# Single and combined swaps in an 86-residue minibinder against a Stappiaceae protein

The target was a nuclear transport factor 2 family protein from Stappiaceae.

Target sequence: MALPSVSPVFALPWRCSLHDNVKEHGNRMRNRRQILLAASMLPLVPTALCASTGPGTDLEDRSAINHLLNEYCRTLDAGLISECAALFEDAEFSIEGVATVQGRQGIMKLFSGTILYEDGTPKTKHVLTNIDISVATNRQTAVASSYLTVLQQVEDLPLQPIFSGSYADTFSKKTGSWMFASRVVSAPIFGDMSRHLTNPPK

Starting binder sequence: SAEGLTKRQLMTRFKWMLYLIFNGLIGSGKEAVKENAKYFDKEMKEEVLKEVKEYKEETKKEEDEEAREEKLKNFDELEEIVKKAN

This is the structural model for those sequences.
Amino acid sequence: MALPSVSPVFALPWRCSLHDNVKEHGNRMRNRRQILLAASMLPLVPTALCASTGPGTDLEDRSAINHLLNEYCRTLDAGLISECAALFEDAEFSIEGVATVQGRQGIMKLFSGTILYEDGTPKTKHVLTNIDISVATNRQTAVASSYLTVLQQVEDLPLQPIFSGSYADTFSKKTGSWMFASRVVSAPIFGDMSRHLTNPPK
Amino acid sequence: SAEGLTKRQLMTRFKWMLYLIFNGLIGSGKEAVKENAKYFDKEMKEEVLKEVKEYKEETKKEEDEEAREEKLKNFDELEEIVKKAN
């Protein structure tokens, strides 16, 4: 039988499982409501829930930005380095006091030393905490701050933290879609990165 | 800025710079190296120069001649910056 990598498992079932949880919940709810409305075919007055623009609008922006934060973590943990790099197509990525890279090519070089194991992943979990998102009043720019912890479990070793740091992020809205504008990594603390990076910092 | 950083924080920044140079982010971080190196004591300089030597030895094994020569040049420049620092 084909290996998981042959059946584009990371493209279909992993995404489908994650998106199914989100899509199924949201899709089922909207689909059931649409089916019920279509079945009745009544001209319904929009509810106050649909008319809420302030909190819902702000929640939509925060949700989109939170998705970008999560996509960074998801793509790296899936070994999808080029997809992670695409998140920064028009962005600057800095390690404070160390280096600044630009765009997709910069990110590709930044993560070029990542060890990918037999399942195509680095066997890590990038975990964001202490997340604070602030959207500008014009809704065209935003900032976020967070802490990052990278956990790893490889064969014959316990689950362990291998990296910690802080993110300072900025975002801009282009053609209706939020995008990273910059990320600064600060206060890095290394654990044992020898199973995550080729020739790691000691 | 590098003012007020602990020795551990300074060494972490520098070790990241070495790793990035080794992986082809050449030309990045020279100003950061100069700024960080201002705060190195003798022991930190010795540790840094030892790690540079180790990366240079590993770099000599690279088969791509152009990449190898470019990386070694950048490590040599970095070595000089650290040696000349206060």
């Amino acid at each position: 039988m084909a290996l998981p990598s042959v059946s584009p498992v990371f493209a279909l079932p992993w995404r489908c499982s994650l998106h199914d949880n989100v899509k199924e919940h949201g899709n089922r709810m909207r689909n059931r409501r649409q089916i019920l409305l279509a079945a009745s075919m009544l001209p319904l007055v929009p509810t106050a829930l649909c008319a809420s623009t302030g909190p819902g609008t702000d929640l939509e922006d925060r949700s989109a930005i939170n998705h970008l934060l999560n996509e960074y973590c998801r793509t790296l943990d899936a070994g999808l380095i080029s997809e992670c790099a695409a998140l920064f197509e028009d962005a600057e990525f800095s390690i404070e006091g160390v280096a600044t890279v630009q765009g997709r090519q910069g990110i590709m070089k930044l993560f070029s030393g990542t060890i990918l194991y037999e399942d195509g992943t680095p066997k890590t979990k990038h975990v964001l905490t202490n997340i604070d998102i602030s959207v500008a009043t014009n809704r065209q720019t935003a900032v976020a701050s967070s802490y990052l912890t990278v956990l790893q479990q490889v064969e014959d070793l316990p689950l362990q933290p291998i990296f910690s740091g802080s993110y300072a992020d900025t975002f801009s809205k282009k053609t209706g879609s939020w995008m990273f504008a910059s990320r600064v990594v600060s206060a890095p603390i290394f654990g044992d990165m020898s199973r995550h990076l080729t020739n790691p910092p000691k | 800025s590098a003012e007020g950083l602990t020795k551990r924080q300074l060494m972490t920044r520098f070790k990241w710079m070495l790793y990035l140079i080794f992986n082809g982010l050449i030309g990045s971080g020279k100003e950061a190296v100069k700024e960080n190196a201002k705060y190195f004591d003798k022991e930190m300089k010795e540790e840094v120069l030892k790690e540079v030597k180790e990366y240079k030895e590993e770099t000599k094994k690279e088969e791509d001649e152009e990449a190898r020569e470019e990386k070694l040049k950048n490590f040599d420049e970095l070595e000089e910056i650290v040696k000349k620092a206060n």

Binding was never measured here: the structures and the effects of each swap alike were computed by a structure prediction model.

1. The first mutant carried L20→V/G29→L/E54→W. In the parent, L20 on helix 1 lay against target L110, G29 in the following loop only grazed V98, and E54 on helix 3 formed a salt bridge with target K202. In the L20→V/G29→L/E54→W mutant, recognition of the target was predicted to be poorer than in the parent, which was kept. V20 now met A99 instead of L110, L29 gained nothing firm, and W54 rested on N199 and K202. Exchanging an acid for a neutral ring gave up the charge pairing with K202, a plausible part of the loss, though the three swaps were not separated.

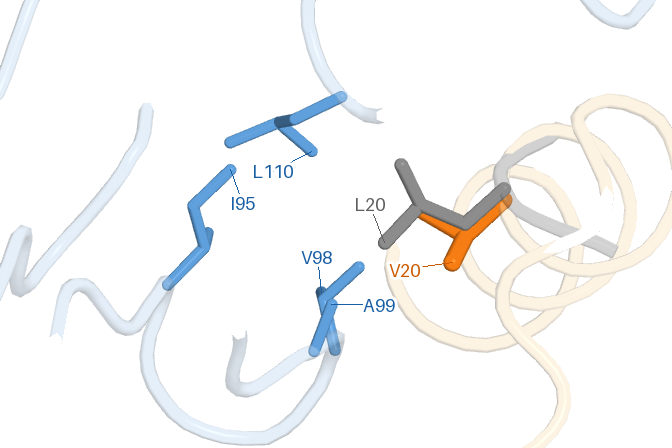
Close-up of L20→V, with the old side chain in gray, the new one in orange and target residues I95, V98, A99 and L110 in blue. Dashes in these pictures mark polar contacts in a single prediction; only those that persist from model to model count as bonds in the text.

2. The next mutant carried R13→Y alone. R13, on helix 1, lay along target G97 and V98. Summary for R13→Y: a predicted setback, and a large one, so the parent stayed. The model could not place Y13 with confidence, so there were no new contacts to interpret. The swap removed a positive charge and a long, flexible chain, and either may have mattered.

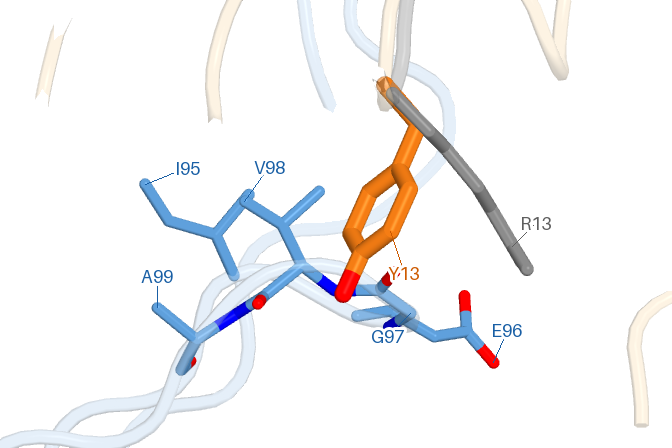
Close-up of R13→Y, with the mutant laid onto the earlier design's pose, beside target residues I95, E96, G97, V98 and A99.

3. L20→I/S28→A followed. L20 touched target L110, while S28, in the loop after helix 1, made only marginal contact with A99 and T100. Per the model, L20→I/S28→A probably impaired recognition of the target, and the parent was retained. I20 reached both A99 and L110, and A28 still skimmed A99. Elsewhere, T12 let go of P188, W16 of F163 and A32 of G97. Isoleucine is as greasy as leucine but differently shaped, so fit rather than hydrophobicity may have been at fault; the pairing with S28→A leaves this open.

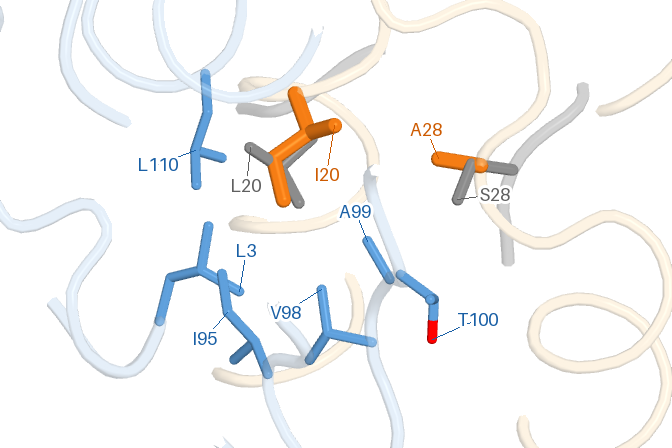
Close-up of L20→I and S28→A near target residues L3, I95, V98, A99, T100 and L110.

4. F22→W/Y55→S changed two aromatic positions. F22, on helix 1, rested on target N199, and the Y55 side chain, on helix 3, hydrogen-bonded to the backbone of N199 and P200. In this model, F22→W/Y55→S appeared to leave the binder worse at binding the target, and the parent was unchanged. W22 kept its contact with N199, but S55 had no lasting contact with the target. Serine's side chain is much shorter than tyrosine's, so the lost hydrogen bonds are the likelier cause, although the larger ring at 22 cannot be excluded.

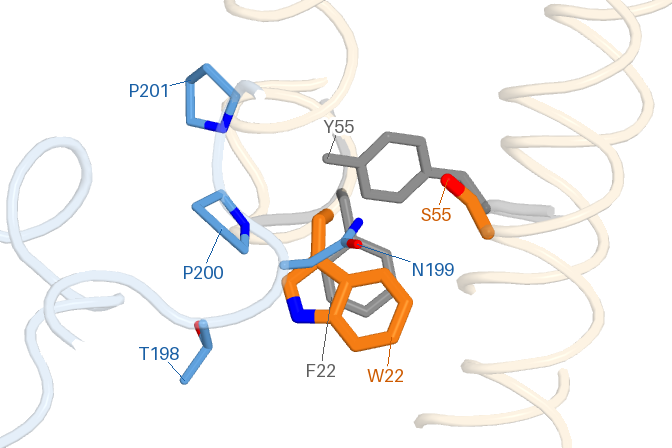
Close-up of F22→W and Y55→S around target residues T198, N199, P200 and P201.

5. K30→E reversed a charge on helix 2, at a residue that did not touch the target. Under K30→E, predicted affinity for the target went up, and this mutant became the parent. E30 made no contact either. Around it, the N23 side chain gained hydrogen bonds to the side chain and backbone of target N199, and I26 met A99, while K15 lost its hydrogen bond to the K202 backbone, L25 left V101 and A32 left G97. A less positive binder may suit a site containing target K109 and K202, but no direct contact demonstrates it.

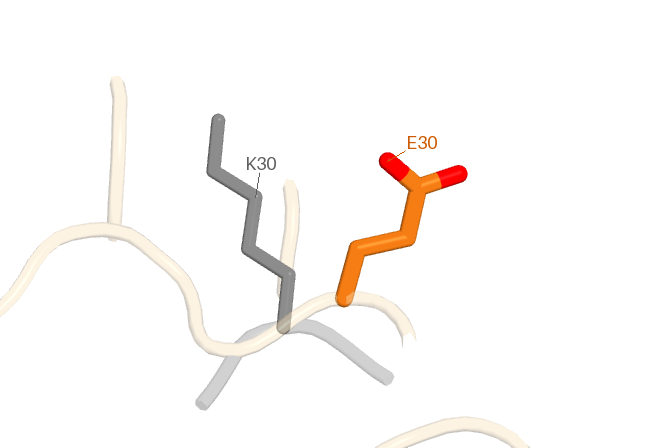
Close-up of K30→E, where no target residue is close enough to be drawn.

6. L25→G/G27→P/K53→E was built on the K30→E parent. L25, in the loop, lay against target K109; G27, in the same loop, and K53, on helix 3, had no settled contact. Annotation for L25→G/G27→P/K53→E: predicted to be affinity-enhancing, and the triple mutant became the parent. G25 and E53 touched nothing on the target, and P27 only brushed A99. The K15 side chain regained its hydrogen bond to the K202 backbone, the N23 backbone formed one to S112, and I26 reached V101; W16 lost F163, and N23 its bonds to N199. The loop probably settled differently, since glycine is flexible and proline rigid, but no single swap can be credited.

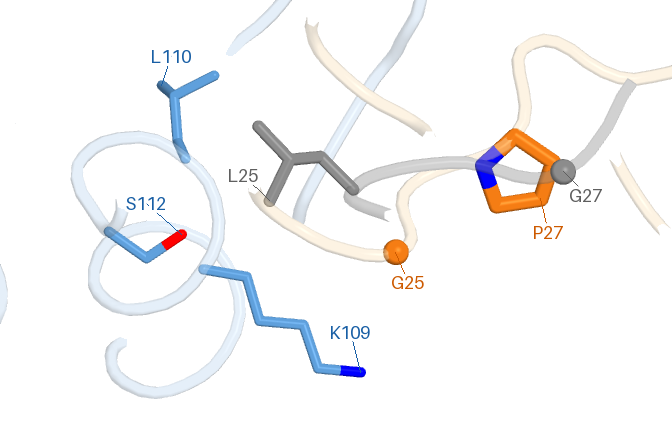
Close-up of L25→G and G27→P beside target residues K109, L110 and S112.

7. K15→N/N23→L altered two polar residues on helix 1. K15 touched target P201 and K202 and hydrogen-bonded to the K202 backbone. N23 rested on G113, its backbone bonded to S112, and its side chain bonded to T198, backbone included. In the K15→N/N23→L mutant, recognition of the target was predicted to be about equal to that of the parent, which was kept. N15 still met K202 and L23 still met G113, but the listed hydrogen bonds were gone. Leucine's greasy contact may have offset the lost polar ones, or those bonds may have counted for little.

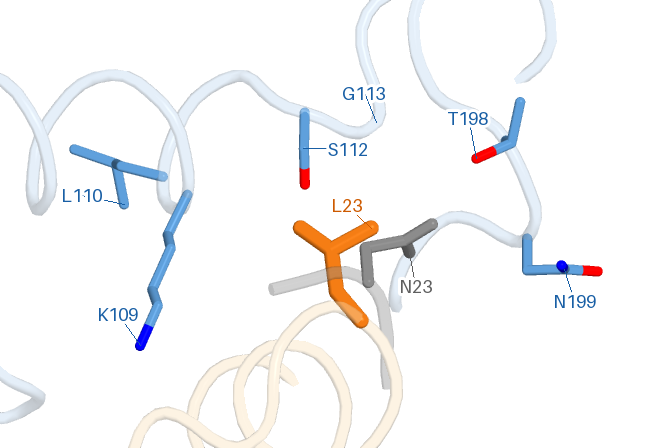
Close-up of N23→L among target residues K109, L110, S112, G113, T198 and N199.

8. T12→L/L20→I came next. T12, near the start of helix 1, lay on target F190; L20 sat in loose contact with I95, V98, A99 and L110. Summary for T12→L/L20→I: a predicted setback, and the parent stood. L12 held on to F190, and I20 pressed more firmly on A99 and L110, while K15 lost its hydrogen bond to the K202 backbone. Closer contact at position 20 thus did not bring a better prediction, and the contacts do not show which swap did the harm.

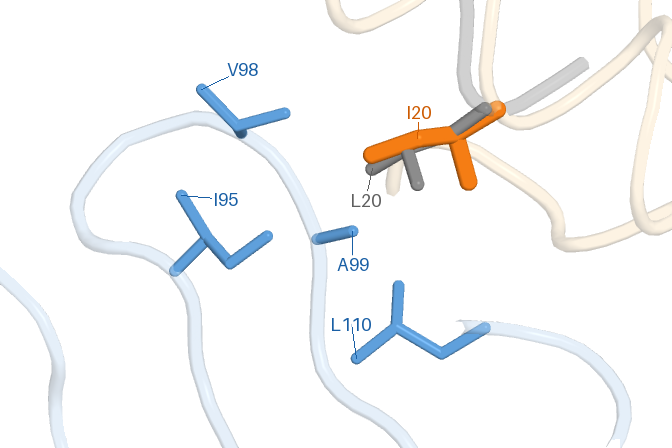
Close-up of L20→I beside target residues I95, V98, A99 and L110.

9. T12→Q/P27→D changed the same helix 1 position and the loop. T12 rested on target F190, and P27 barely reached A99. Per the model, T12→Q/P27→D probably enhanced recognition of the target, and the double mutant became the parent. Q12 stayed on F190, and D27 made no firm contact. W16 moved onto I95 and P188 and off L197, and Y19 left P200. Glutamine's longer polar chain may suit the edge of F190, but the gain belongs to the pair.

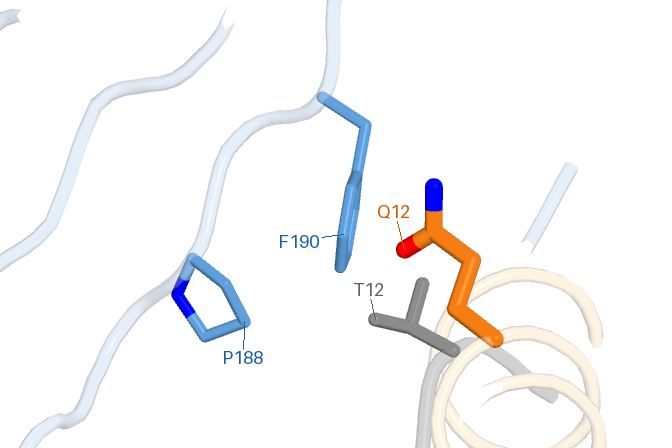
Close-up of T12→Q beside target residues P188 and F190.

10. R13→Y was tried again, now in the new parent, where R13 still lay on target G97 and V98. In this model, R13→Y appeared to leave the binder far worse at binding the target, and the parent was retained. This time the ring was placed: Y13 met V98 and P188 and hydrogen-bonded to the A187 backbone. D27 even formed a salt bridge with K109, while W16 lost V98 and N23 lost G113 and its bond to T198. New contacts did not make up for the loss of arginine, which suggests that its charge or its length was important here.

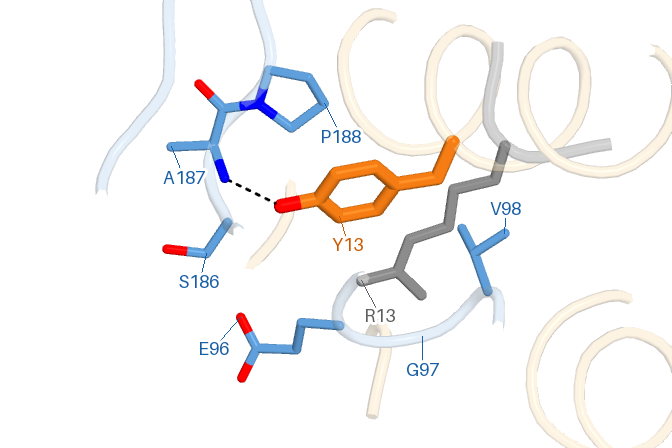
Close-up of R13→Y with target residues E96, G97, V98, S186, A187 and P188.

11. K15→Q removed a charge from helix 1, where K15 touched target P201 and K202. Under K15→Q, predicted affinity for the target held roughly steady, and the parent was kept. Q15 touched the same two residues. W16 exchanged I95, V98 and P188 for M193 and L197, and Y19 gained P200. Glutamine is polar and nearly as long as lysine, so the positive charge seems dispensable at this position, next to a target lysine.

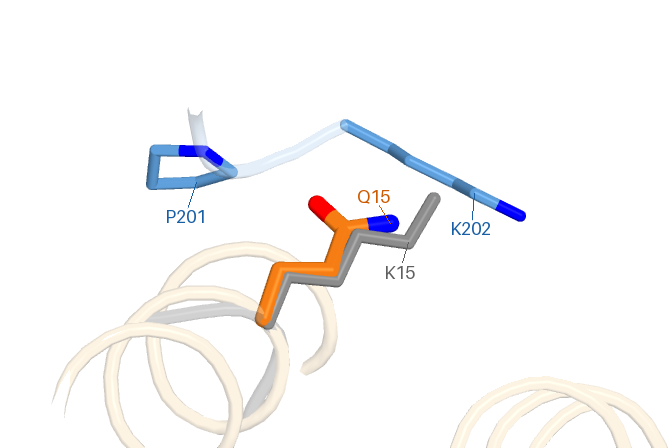
Close-up of K15→Q at target residues P201 and K202, with the old binder laid onto the new pose.

12. Q12→Y/L20→E altered two helix 1 positions. Q12 lay on target F190, and L20 sat lightly among I95, V98, A99 and L110. Annotation for Q12→Y/L20→E: predicted to be strongly affinity-reducing, so the parent remained. Neither new side chain could be placed with confidence. A charged glutamate is a poor match for the greasy surroundings of L20 and is the likelier culprit, though Q12→Y was not tested apart from it.

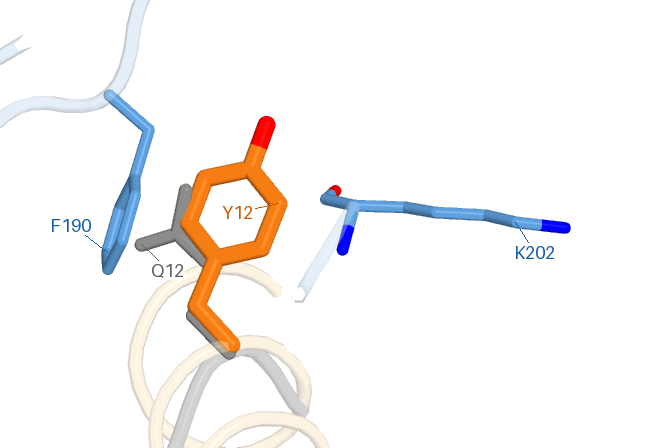
Close-up of Q12→Y, with the mutant laid onto the earlier design's pose, near target residues F190 and K202.

13. L20→Y was then made alone, replacing the leucine that sat lightly among target I95, V98, A99 and L110. In the L20→Y mutant, recognition of the target was predicted to be poorer than in the parent, which was kept. Y20 pressed on I95, V98 and L110, and E70 gained a salt bridge with K109, but the S28 side chain lost its hydrogen bond to the V98 backbone. The bulkier, partly polar ring probably crowded a place that suited leucine.

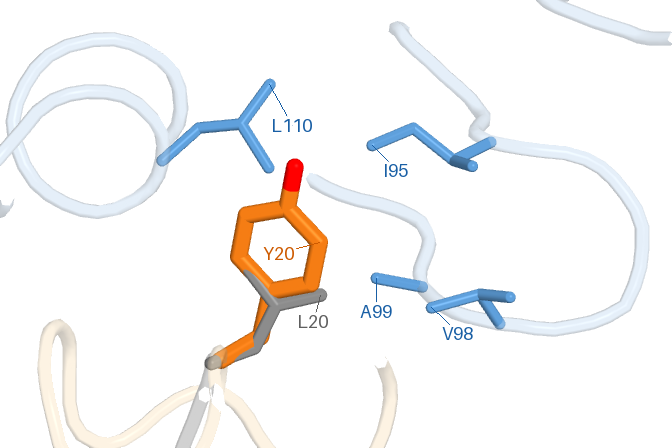
Close-up of L20→Y among target residues I95, V98, A99 and L110.

14. L20→F/I26→M/S28→E spanned the end of helix 1 and the loop. L20 lay loosely in the same greasy patch, I26 touched target V101, K109 and L110, and the S28 side chain hydrogen-bonded to the V98 backbone. Summary for L20→F/I26→M/S28→E: a severe predicted setback, leaving the parent in place. F20 contacted all four patch residues, M26 kept V101 and L110, and E28 bonded to the backbone of A99 and T100. The whole binder shifted, however, and N23 left G113. Added bulk at position 20 may have forced that shift, but the swaps cannot be told apart.

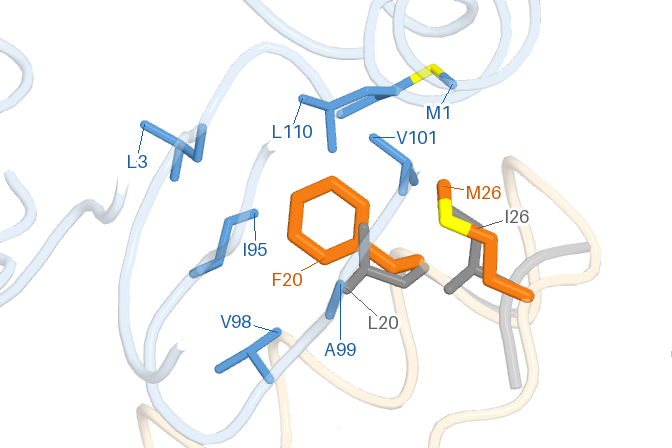
Close-up of L20→F and I26→M near target residues M1, L3, I95, V98, A99, V101 and L110, with the old binder laid onto the new pose.

15. R13→N/G24→W/A32→R combined two helix 1 swaps with one on helix 2. R13 lay on target G97 and V98, G24 grazed K109 and S112, and A32 grazed G97 and V98. Per the model, R13→N/G24→W/A32→R probably impaired recognition of the target badly, and the parent was kept. N13 retained only V98, W24 covered K109 and G113, and R32 met G97, V98 and A99 and hydrogen-bonded to T100. Asparagine is shorter than arginine and uncharged, which may have contributed, as may two large side chains where small ones had sat.

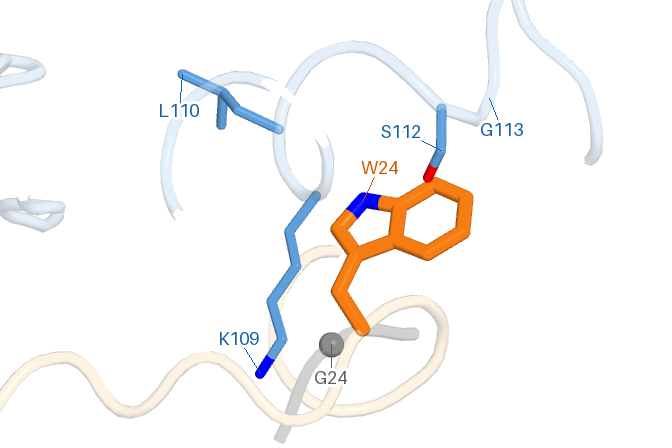
Close-up of G24→W beside target residues K109, L110, S112 and G113.

16. F22→H replaced the helix 1 phenylalanine resting on target N199. In this model, F22→H appeared to leave the binder about as good at binding the target as before, and the parent was not replaced. H22 stayed on N199 and added a hydrogen bond to it. W16 again traded I95, V98 and P188 for M193 and L197. Histidine is also a flat aromatic ring, which may be why it was tolerated.

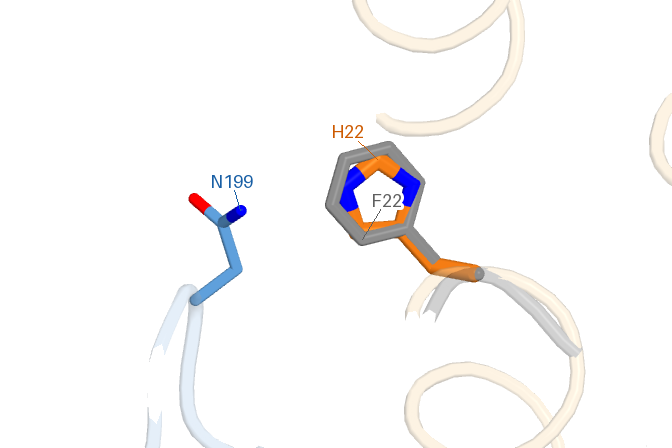
Close-up of F22→H at target residue N199.

The best design overall was therefore the T12→Q/P27→D mutant, predicted to be far better than the starting binder. It differed from the start by T12→Q, L25→G, G27→D, K30→E and K53→E.

Final binder sequence: SAEGLTKRQLMQRFKWMLYLIFNGGIDSGEEAVKENAKYFDKEMKEEVLKEVEEYKEETKKEEDEEAREEKLKNFDELEEIVKKAN

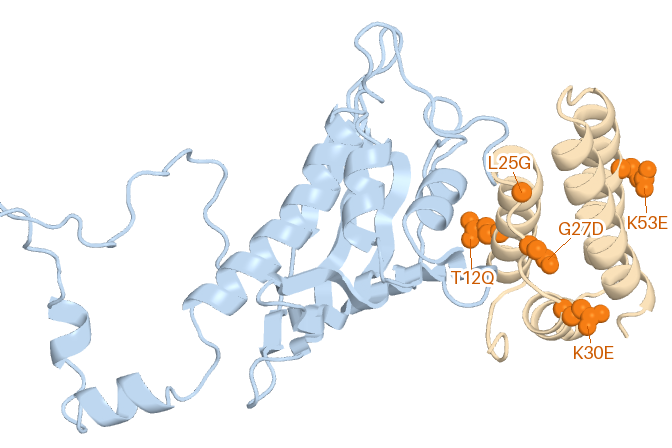
The whole final complex, with the target in pale blue, the binder in pale orange and the side chains that differ from the start as orange spheres.

**What this target wants from a binder**

The predictions favored a helix 1 that carried most of the interface. Position 13 called for arginine: tyrosine failed there twice on its own, and asparagine failed within a triple mutant. Position 20 called for leucine. Tyrosine alone was worse, and valine, isoleucine, phenylalanine and glutamate all appeared in losing combinations, even where contacts increased. W16 was never changed, but it lay against greasy target residues throughout; its shifts between neighbors also accompanied neutral swaps, so they were a poor guide to outcome.

Other positions were more forgiving. Position 15 needed only a polar side chain, and position 22 accepted phenylalanine or histidine, with tryptophan doubtful. Glutamine at 12 was favored over threonine only together with P27→D, while leucine and tyrosine there came in losing pairs. N23 made several hydrogen bonds, yet its loss alongside K15→N was neutral. Y55 was probably worth keeping for its hydrogen bond to the target backbone.

Away from direct contact, an acid at 30 helped on its own, and acids at 27 and 53 came with gains in combination, as did glycine at 25. The predictions advised against bulk at 24, 29 and 32 and against changes at 26, 28 and 54, but only tentatively, because each was tested alongside other swaps.